Substitutions in a minibinder against a lipocalin-like protein

A glutamate stands out in this binding site: it sits on a strand and, with a nearby aspartate, places negative charge beside a broad surface of leucine, isoleucine and aromatic side chains. The target is a lipocalin-like domain-containing protein from Cyclobacteriaceae, and the binder is a 67-residue minibinder. Nothing here is measured; every structure and every effect on binding is computed.

Target sequence: MKFNYNPLYFACLLLLASLFSCKDDDDPKPEPPKEKTKTELLTQNWNLIKLTANGSDQPTDGYTIRFTASNSYTARGALLSVQETGTWAFNSSESEVLLNGGPDKFLINTLTASKMILTINQTNYKAGAVELKLEFEM

Starting binder: DFEIEFDGRTHFRFKERPERILATIILERIREIRRRGDRRRARRALAALRAARTAQQLLDILEEAQQ

Structure prediction before any mutation:
Amino acid sequence: MKFNYNPLYFACLLLLASLFSCKDDDDPKPEPPKEKTKTELLTQNWNLIKLTANGSDQPTDGYTIRFTASNSYTARGALLSVQETGTWAFNSSESEVLLNGGPDKFLINTLTASKMILTINQTNYKAGAVELKLEFEM
Amino acid sequence: DFEIEFDGRTHFRFKERPERILATIILERIREIRRRGDRRRARRALAALRAARTAQQLLDILEEAQQ
Repeated sequence: MKFNYNPLYFACLLLLASLFSCKDDDDPKPEPPKEKTKTELLTQNWNLIKLTANGSDQPTDGYTIRFTASNSYTARGALLSVQETGTWAFNSSESEVLLNGGPDKFLINTLTASKMILTINQTNYKAGAVELKLEFEM
Repeated sequence: DFEIEFDGRTHFRFKERPERILATIILERIREIRRRGDRRRARRALAALRAARTAQQLLDILEEAQQ
């Protein structure tokens, strides 16, 4: 009936579970990799793979941006015909990258070891508002 | 204002960062169109870029420059 379903079988199942745990856990005892800081994540060479303007996908062509640990950036096209350099800094919450001391800035939507998504807003009151969302891969 | 130098002789001036980014991408596309030999299409795109005054006009140019 209730324990007719194997008190002995239940005990054997628990023993088998410890064997599974022992088998799998023992082989990979990986030290967890150190978690990278936002500075370490940001300071890479990023390739633009997707551009969205006010929610609509736009074509891209080889735009890149590189941030350095010495607080410089370089943004350029793939053919190196247009290049921009300057300085960067995080705001206090590390939610924004300020360019050249502000008010020019990127809003950080996503920042991982392999992916960066930034938002930038147009503030020109006569042109209408445009929001760019830039998706980068390393 | 954001300035862009293209081809050593051509300069563009834009008011805001979104326009700077869009213009950079357009100019890289124009170079690719030139590299493929489509000089007429590249000239049209460059002329449109010179005349552009808004980010929406830049978006229209970028979309048309796509192949």

In the starting model, the binder's first helix makes most of the contacts, reaching from the target's acidic pair, Glu84 and Asp104, across Ile120 and Leu132 to Leu79. Its third helix lies against target Ala53, Gln58, Pro59 and Val130. Each step applies a substitution to the best design so far.

Step 1. R17D reverses the charge of binder Arg17, a first-helix residue that forms salt bridges with target Glu84 and Asp104 and rests against Ile120. With the starting design as the point of comparison, the predicted binding outcome is a large loss. The variant cannot be placed on the target with confidence. The likely cause is that aspartate gives up both salt bridges and brings its own negative charge toward the acidic pair.

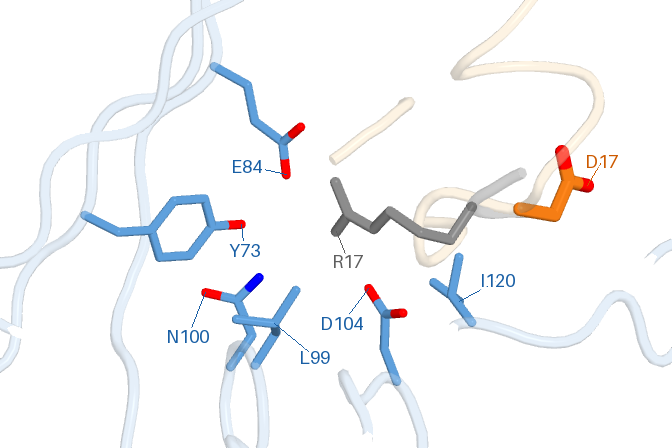
R17D laid onto the earlier pose near target Tyr73, Glu84, Asp104 and Ile120, with the old side chain gray, the new one orange and target residues blue. Each close-up shows one of several predicted models, with close polar atoms joined by dashes; the text counts only contacts that most of the models share.

Step 2. R20D changes binder Arg20, one helical turn along, which also pairs with target Glu84. Judged against the starting design, it confers greatly diminished predicted binding. No reliable arrangement of the complex emerges, plausibly because attraction to Glu84 turns into repulsion.

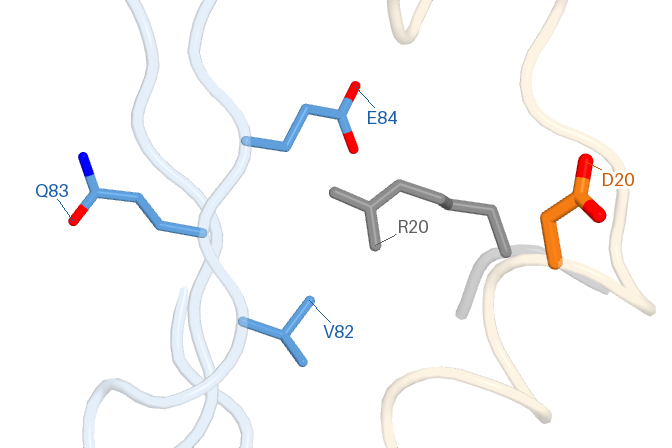
R20D laid onto the earlier pose, beside target Val82, Gln83 and Glu84.

Step 3. L27K puts lysine in place of binder Leu27, which leans on target Val82 from the first helix. It would seem that this leaves computed affinity far lower. The binding position becomes uncertain, so there are no new contacts to read. A charged side chain may suit this nonpolar spot poorly, or may disturb the binder's own packing.

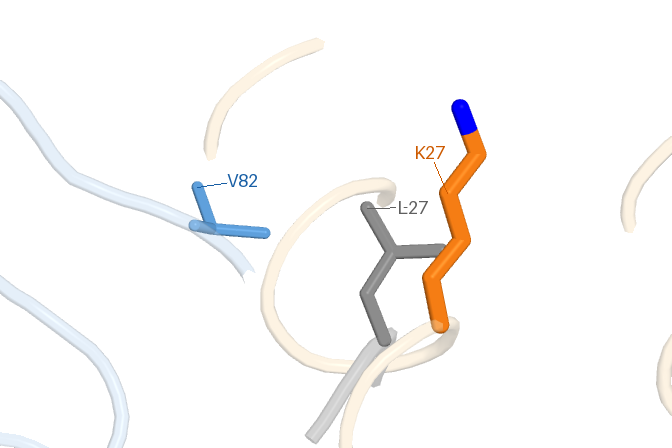
L27K laid onto the earlier pose, next to target Val82.

Step 4. T54L alters binder Thr54, in the loop just before the third helix, where it has no lasting contact with the target. On the matter of this substitution, predicted binding suffers badly, and no trustworthy pose is found. Interface contacts do not explain the result. Threonine in such a position often caps the start of a helix through its hydroxyl, which leucine cannot do.

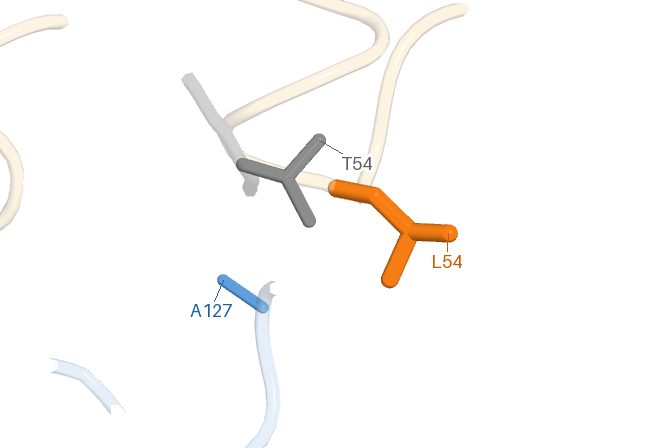
T54L laid onto the earlier pose, near target Ala127.

Step 5. R17V exchanges binder Arg17, the partner of target Glu84 and Asp104, for a short, neutral side chain. What it does to modelled binding is weaken it severely. The complex again has no dependable geometry. Since valine adds no negative charge, losing the arginine's charge and reach is probably damaging in itself.

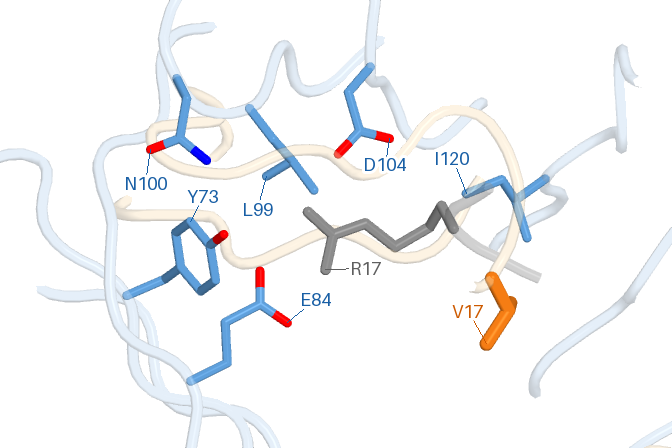
R17V laid onto the earlier pose, among target Glu84, Leu99, Asp104 and Ile120.

Step 6. L59Q introduces a polar side chain at binder Leu59, which touches target Ala53, Gln58 and Val130 from the third helix. Against the starting design, the predicted outcome is a wash, and the substitution is not kept. Gln59 only grazes target Ala53, Ser56 and Val130. The binder shifts, so that its Leu22, Ile25 and Leu27 find new contacts while Ile4 and Ile21 lose some; these changes may roughly cancel.

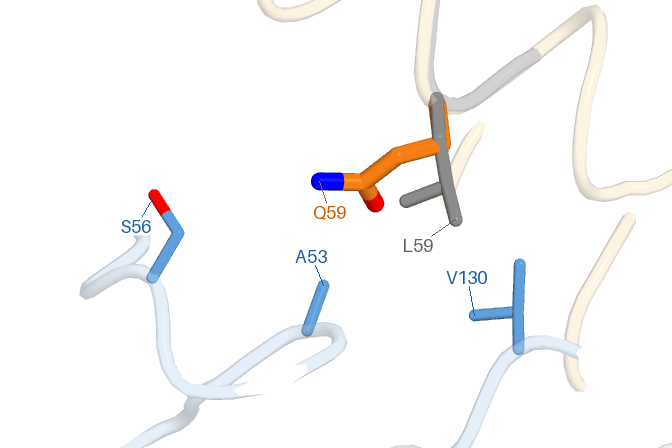
L59Q with the old binder laid onto the new pose, near target Ala53, Ser56 and Val130.

Step 7. L62Y replaces binder Leu62, a third-helix residue resting on target Pro59. Judged against the best design so far, it confers essentially no change in predicted binding, and leucine stays. Tyr62 reaches target Gln58 as well as Pro59, but the pose moves, trading contacts elsewhere. The larger ring appears to be tolerated without net benefit.

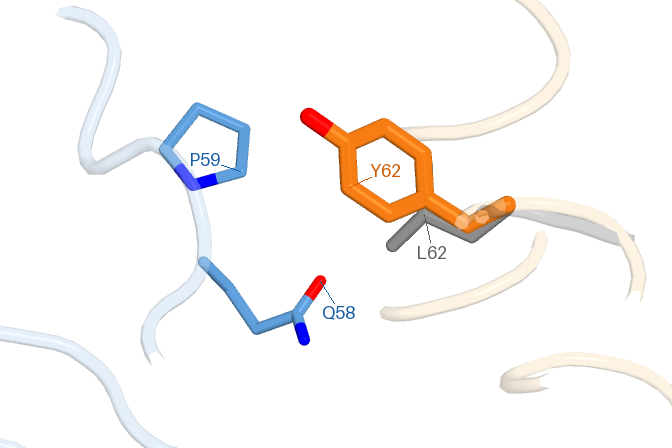
L62Y with the old binder laid onto the new pose, beside target Gln58 and Pro59.

Step 8. T54W places tryptophan at binder Thr54, the loop residue with no steady partner on the target. Expected affinity would seem to end up far lower. The binder has no reliable placement. As with leucine, a bulky nonpolar group displaces the hydroxyl, which fits the idea that this position shapes the binder's own loop.

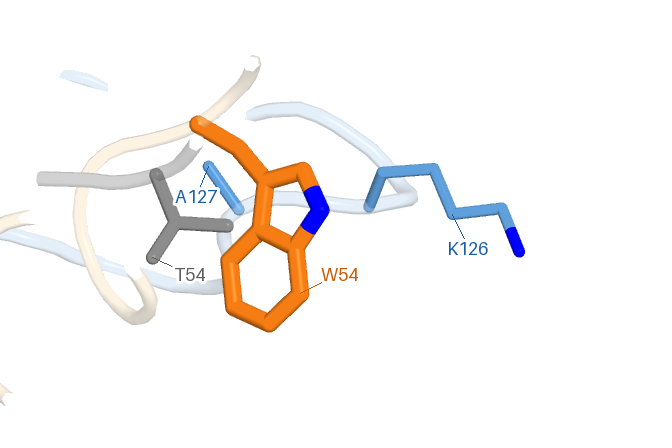
T54W near target Lys126 and Ala127.

Step 9. L59F puts an aromatic ring at binder Leu59, which contacts target Ala53, Gln58 and Val130. Here predicted binding improves, and this variant becomes the best design so far. Phe59 lies against target Ala53 and Asn54. In the shifted pose, binder Ile25 gains target Gln58 and Pro59, while Ile4 leaves target Val82 and Ile21 leaves target Tyr63 and Leu134. Glutamine caused a partly similar rearrangement without a gain, so the ring's broad nonpolar face may make the difference.

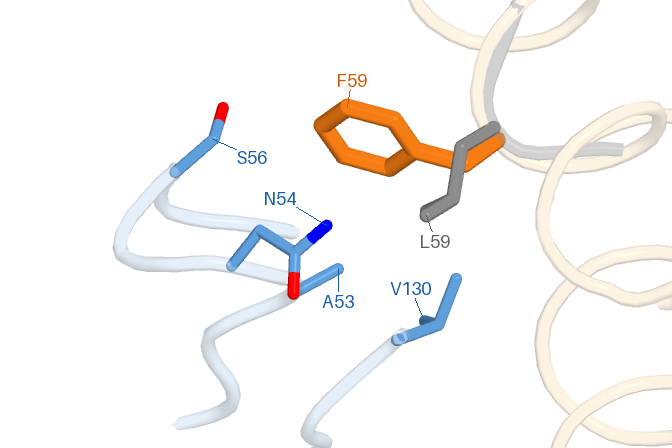
L59F with the old binder laid onto the new pose, near target Ala53, Asn54, Ser56 and Val130.

Step 10. P18Q, made on the L59F design, changes binder Pro18, which sits early in the first helix against target Ile120, Gln122 and Leu132. Its computed effect is to strengthen binding, and it is carried forward. Gln18 keeps the Gln122 and Leu132 contacts and forms a hydrogen bond to the backbone of target Val130, while binder Leu22 regains target Leu132. Proline's side chain cannot make that bond, which is a plausible source of the gain.

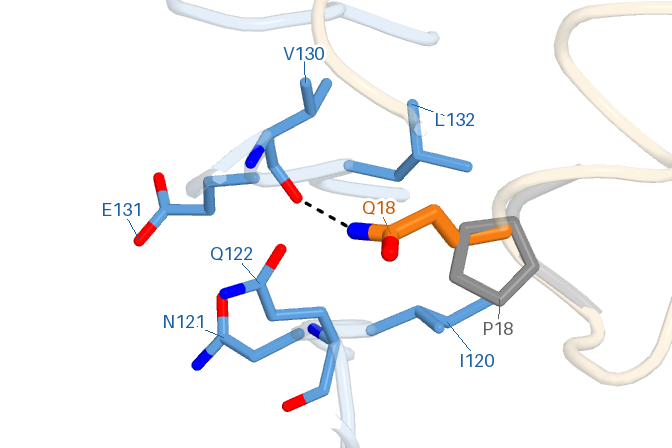
P18Q among target Ile120, Gln122, Val130 and Leu132.

Step 11. E28H alters binder Glu28 in the first helix, which touched target Gly77 and Leu79 at the start but now has no stable contact. With P18Q+L59F as the point of comparison, the predicted outcome is about even, and glutamate remains. His28 settles against target Leu79, but this added contact apparently contributes little.

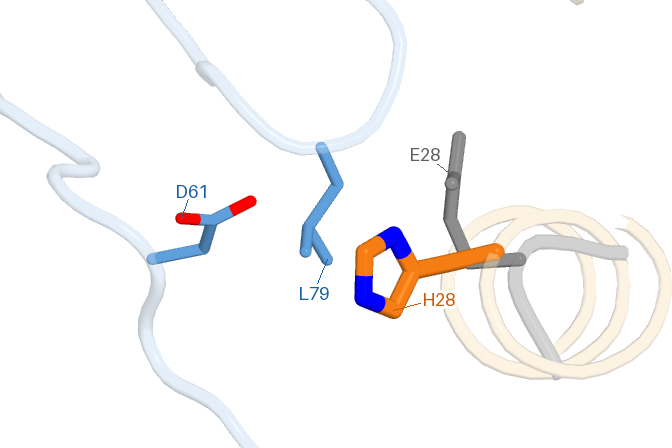
E28H near target Asp61 and Leu79.

Step 12. Q66Y replaces binder Gln66, which hydrogen-bonds to target Gln58 from the end of the third helix. Judged against the best design so far, it confers diminished binding in the model. Tyr66 finds no consistent partner, and binder Leu22 loses target Val130. The rigid ring probably cannot put its hydroxyl where the flexible amide reached.

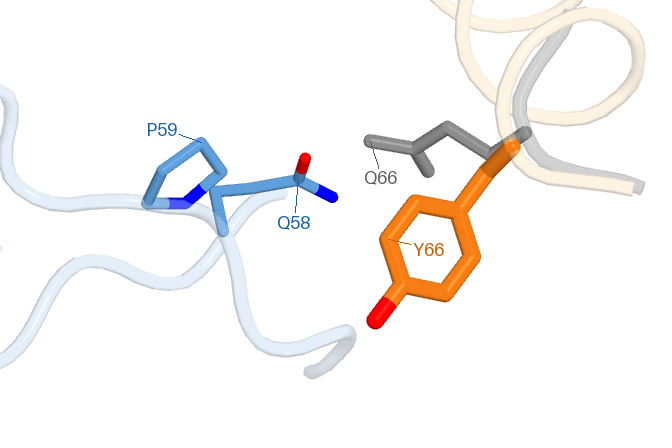
Q66Y beside target Gln58 and Pro59.

Step 13. G8A adds a methyl group at binder Gly8, a loop residue with no steady target contact. It would seem to leave predicted affinity lower. Ala8 likewise stays clear of the target, though binder Phe2 loses its contact with target Asp104. The effect is presumably indirect: glycine allows backbone angles that alanine disfavors, and the loop may need them to position the first strand.

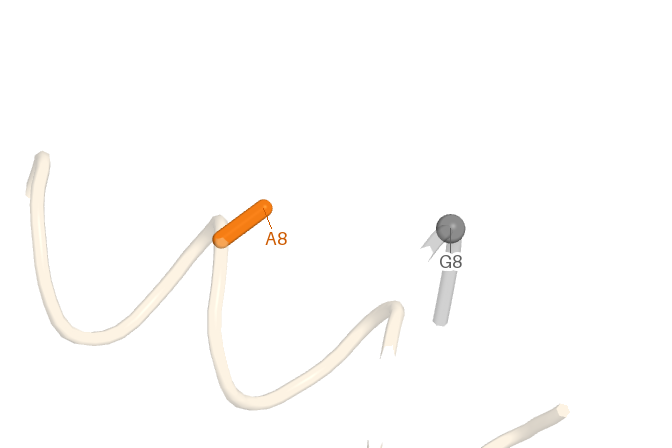
G8A with the old binder laid onto the new pose and no target residue close enough to draw.

Step 14. T54I changes binder Thr54, which in the current pose just brushes target Ala127. With this substitution, modelled binding suffers heavily, and the complex cannot be confidently assembled. Isoleucine retains threonine's branching near the backbone, so that shape is evidently insufficient. A lost helix cap would fit leucine, tryptophan and isoleucine alike, though so would excess bulk.

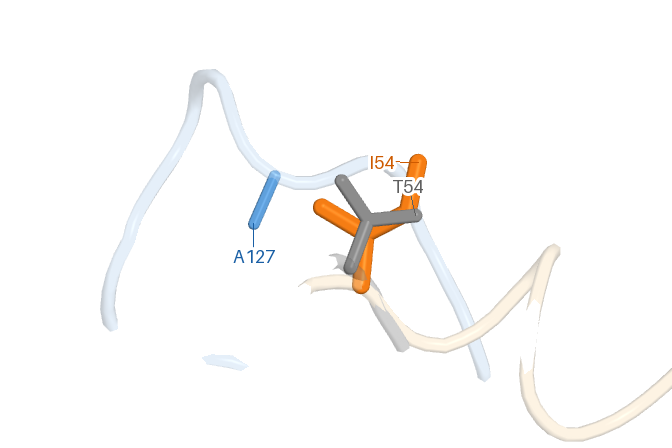
T54I laid onto the earlier pose, near target Ala127.

Step 15. F2L trims binder Phe2, on the first strand, where it lies against target Asp104. What this does to predicted binding is weaken it. Leu2 holds no regular contact with the target, which suggests that the larger ring is needed to span the gap.

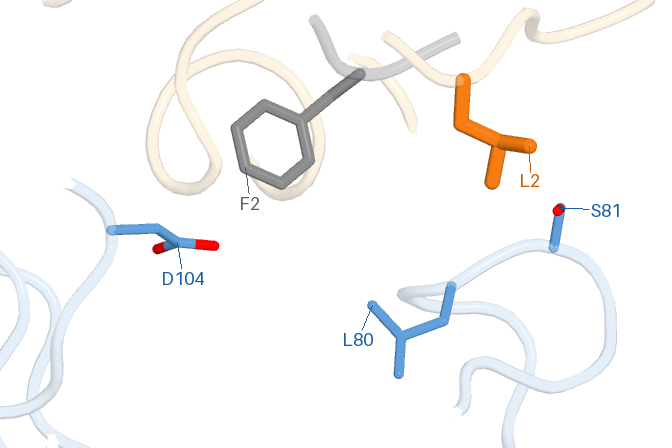
F2L near target Leu80, Ser81 and Asp104.

Step 16. R17M puts a long, uncharged side chain at binder Arg17, which now bridges target Glu84 and Asp104 and touches Phe106 and Ile120. Relative to the best design so far, the computed binding outcome is a large loss. The pose shifts: Met17 lies against target Leu99 and Phe106 and makes a backbone hydrogen bond to Asp104, but both salt bridges are gone. Together with aspartate and valine, this suggests that nonpolar packing cannot stand in for the positive charge.

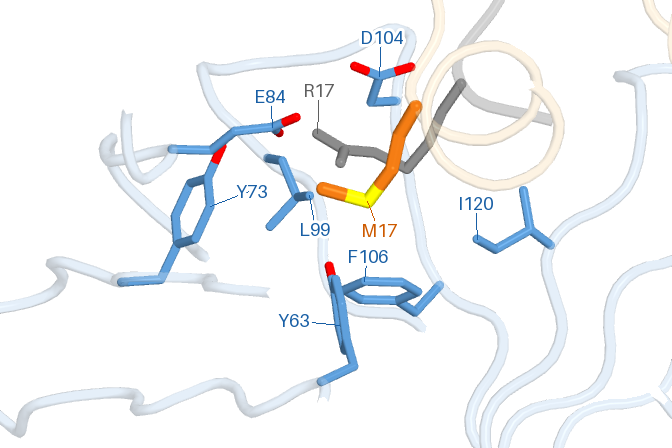
R17M among target Glu84, Leu99, Asp104, Phe106 and Ile120.

Step 17. L22F enlarges binder Leu22, which meets target Val130 and Leu132 from the first helix. Set against the best design so far, it confers much weaker predicted binding. Phe22 keeps both partners and adds target Ala53, yet binder Thr24, Ile25 and Ala55 lose target Leu79, Gln58 and Val130, respectively. The ring may act as a wedge that holds neighboring surfaces apart.

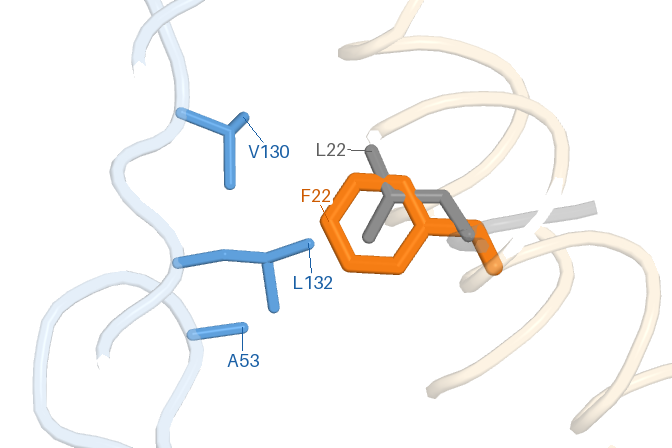
L22F beside target Ala53, Val130 and Leu132.

Step 18. A55R introduces arginine at binder Ala55, which touches target Val130 at the start of the third helix. It would seem that this leaves modelled affinity far lower. Arg55 still contacts Val130, but binder Glu16 and Gln18 no longer rest against target Gln122. A long, charged side chain may crowd this target loop, although the contact changes only partly explain so large a drop.

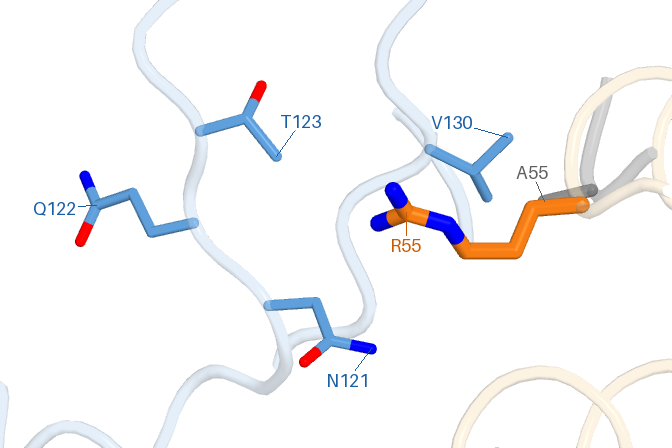
A55R near target Asn121, Gln122, Thr123 and Val130.

The best design overall is P18Q+L59F. It is predicted to bind far better than the starting design, and its interface is modelled with confidence.

Final binder: DFEIEFDGRTHFRFKERQERILATIILERIREIRRRGDRRRARRALAALRAARTAQQLFDILEEAQQ

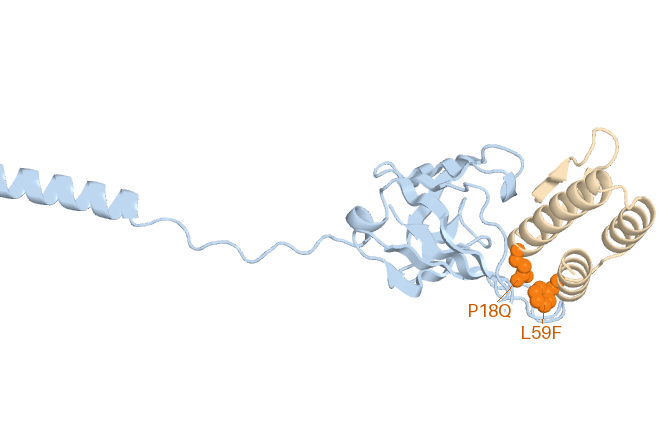
The whole final complex, with the target pale blue, the binder pale orange and the side chains changed by P18Q+L59F as orange spheres.

The predictions favor a binder that meets the target's Glu84 and Asp104 with positive charge. Arginine at binder position 17 is preferred over acidic, short or long nonpolar replacements. Arg20, which finally contacts target Leu80 and hydrogen-bonds to its backbone, is strongly preferred over aspartate. Glutamine suits binder position 18, where it reaches the backbone of target Val130, and position 66, where it pairs with target Gln58.

On the nonpolar surface, the favored size depends on the position. Phenylalanine suits binder position 59, against target Ala53, Asn54 and Val130, whereas position 22 favors leucine and position 55 alanine. Elsewhere, phenylalanine does better than leucine at binder position 2, while histidine at 28 and tyrosine at 62 add contacts without a predicted gain. The predictions argue against acidic residues at binder positions 17 and 20, lysine at 27, a ring at 22 and arginine at 55. They also favor keeping the binder's loop residues Gly8 and Thr54, which have little or no contact with the target but probably help hold the binding surface in shape.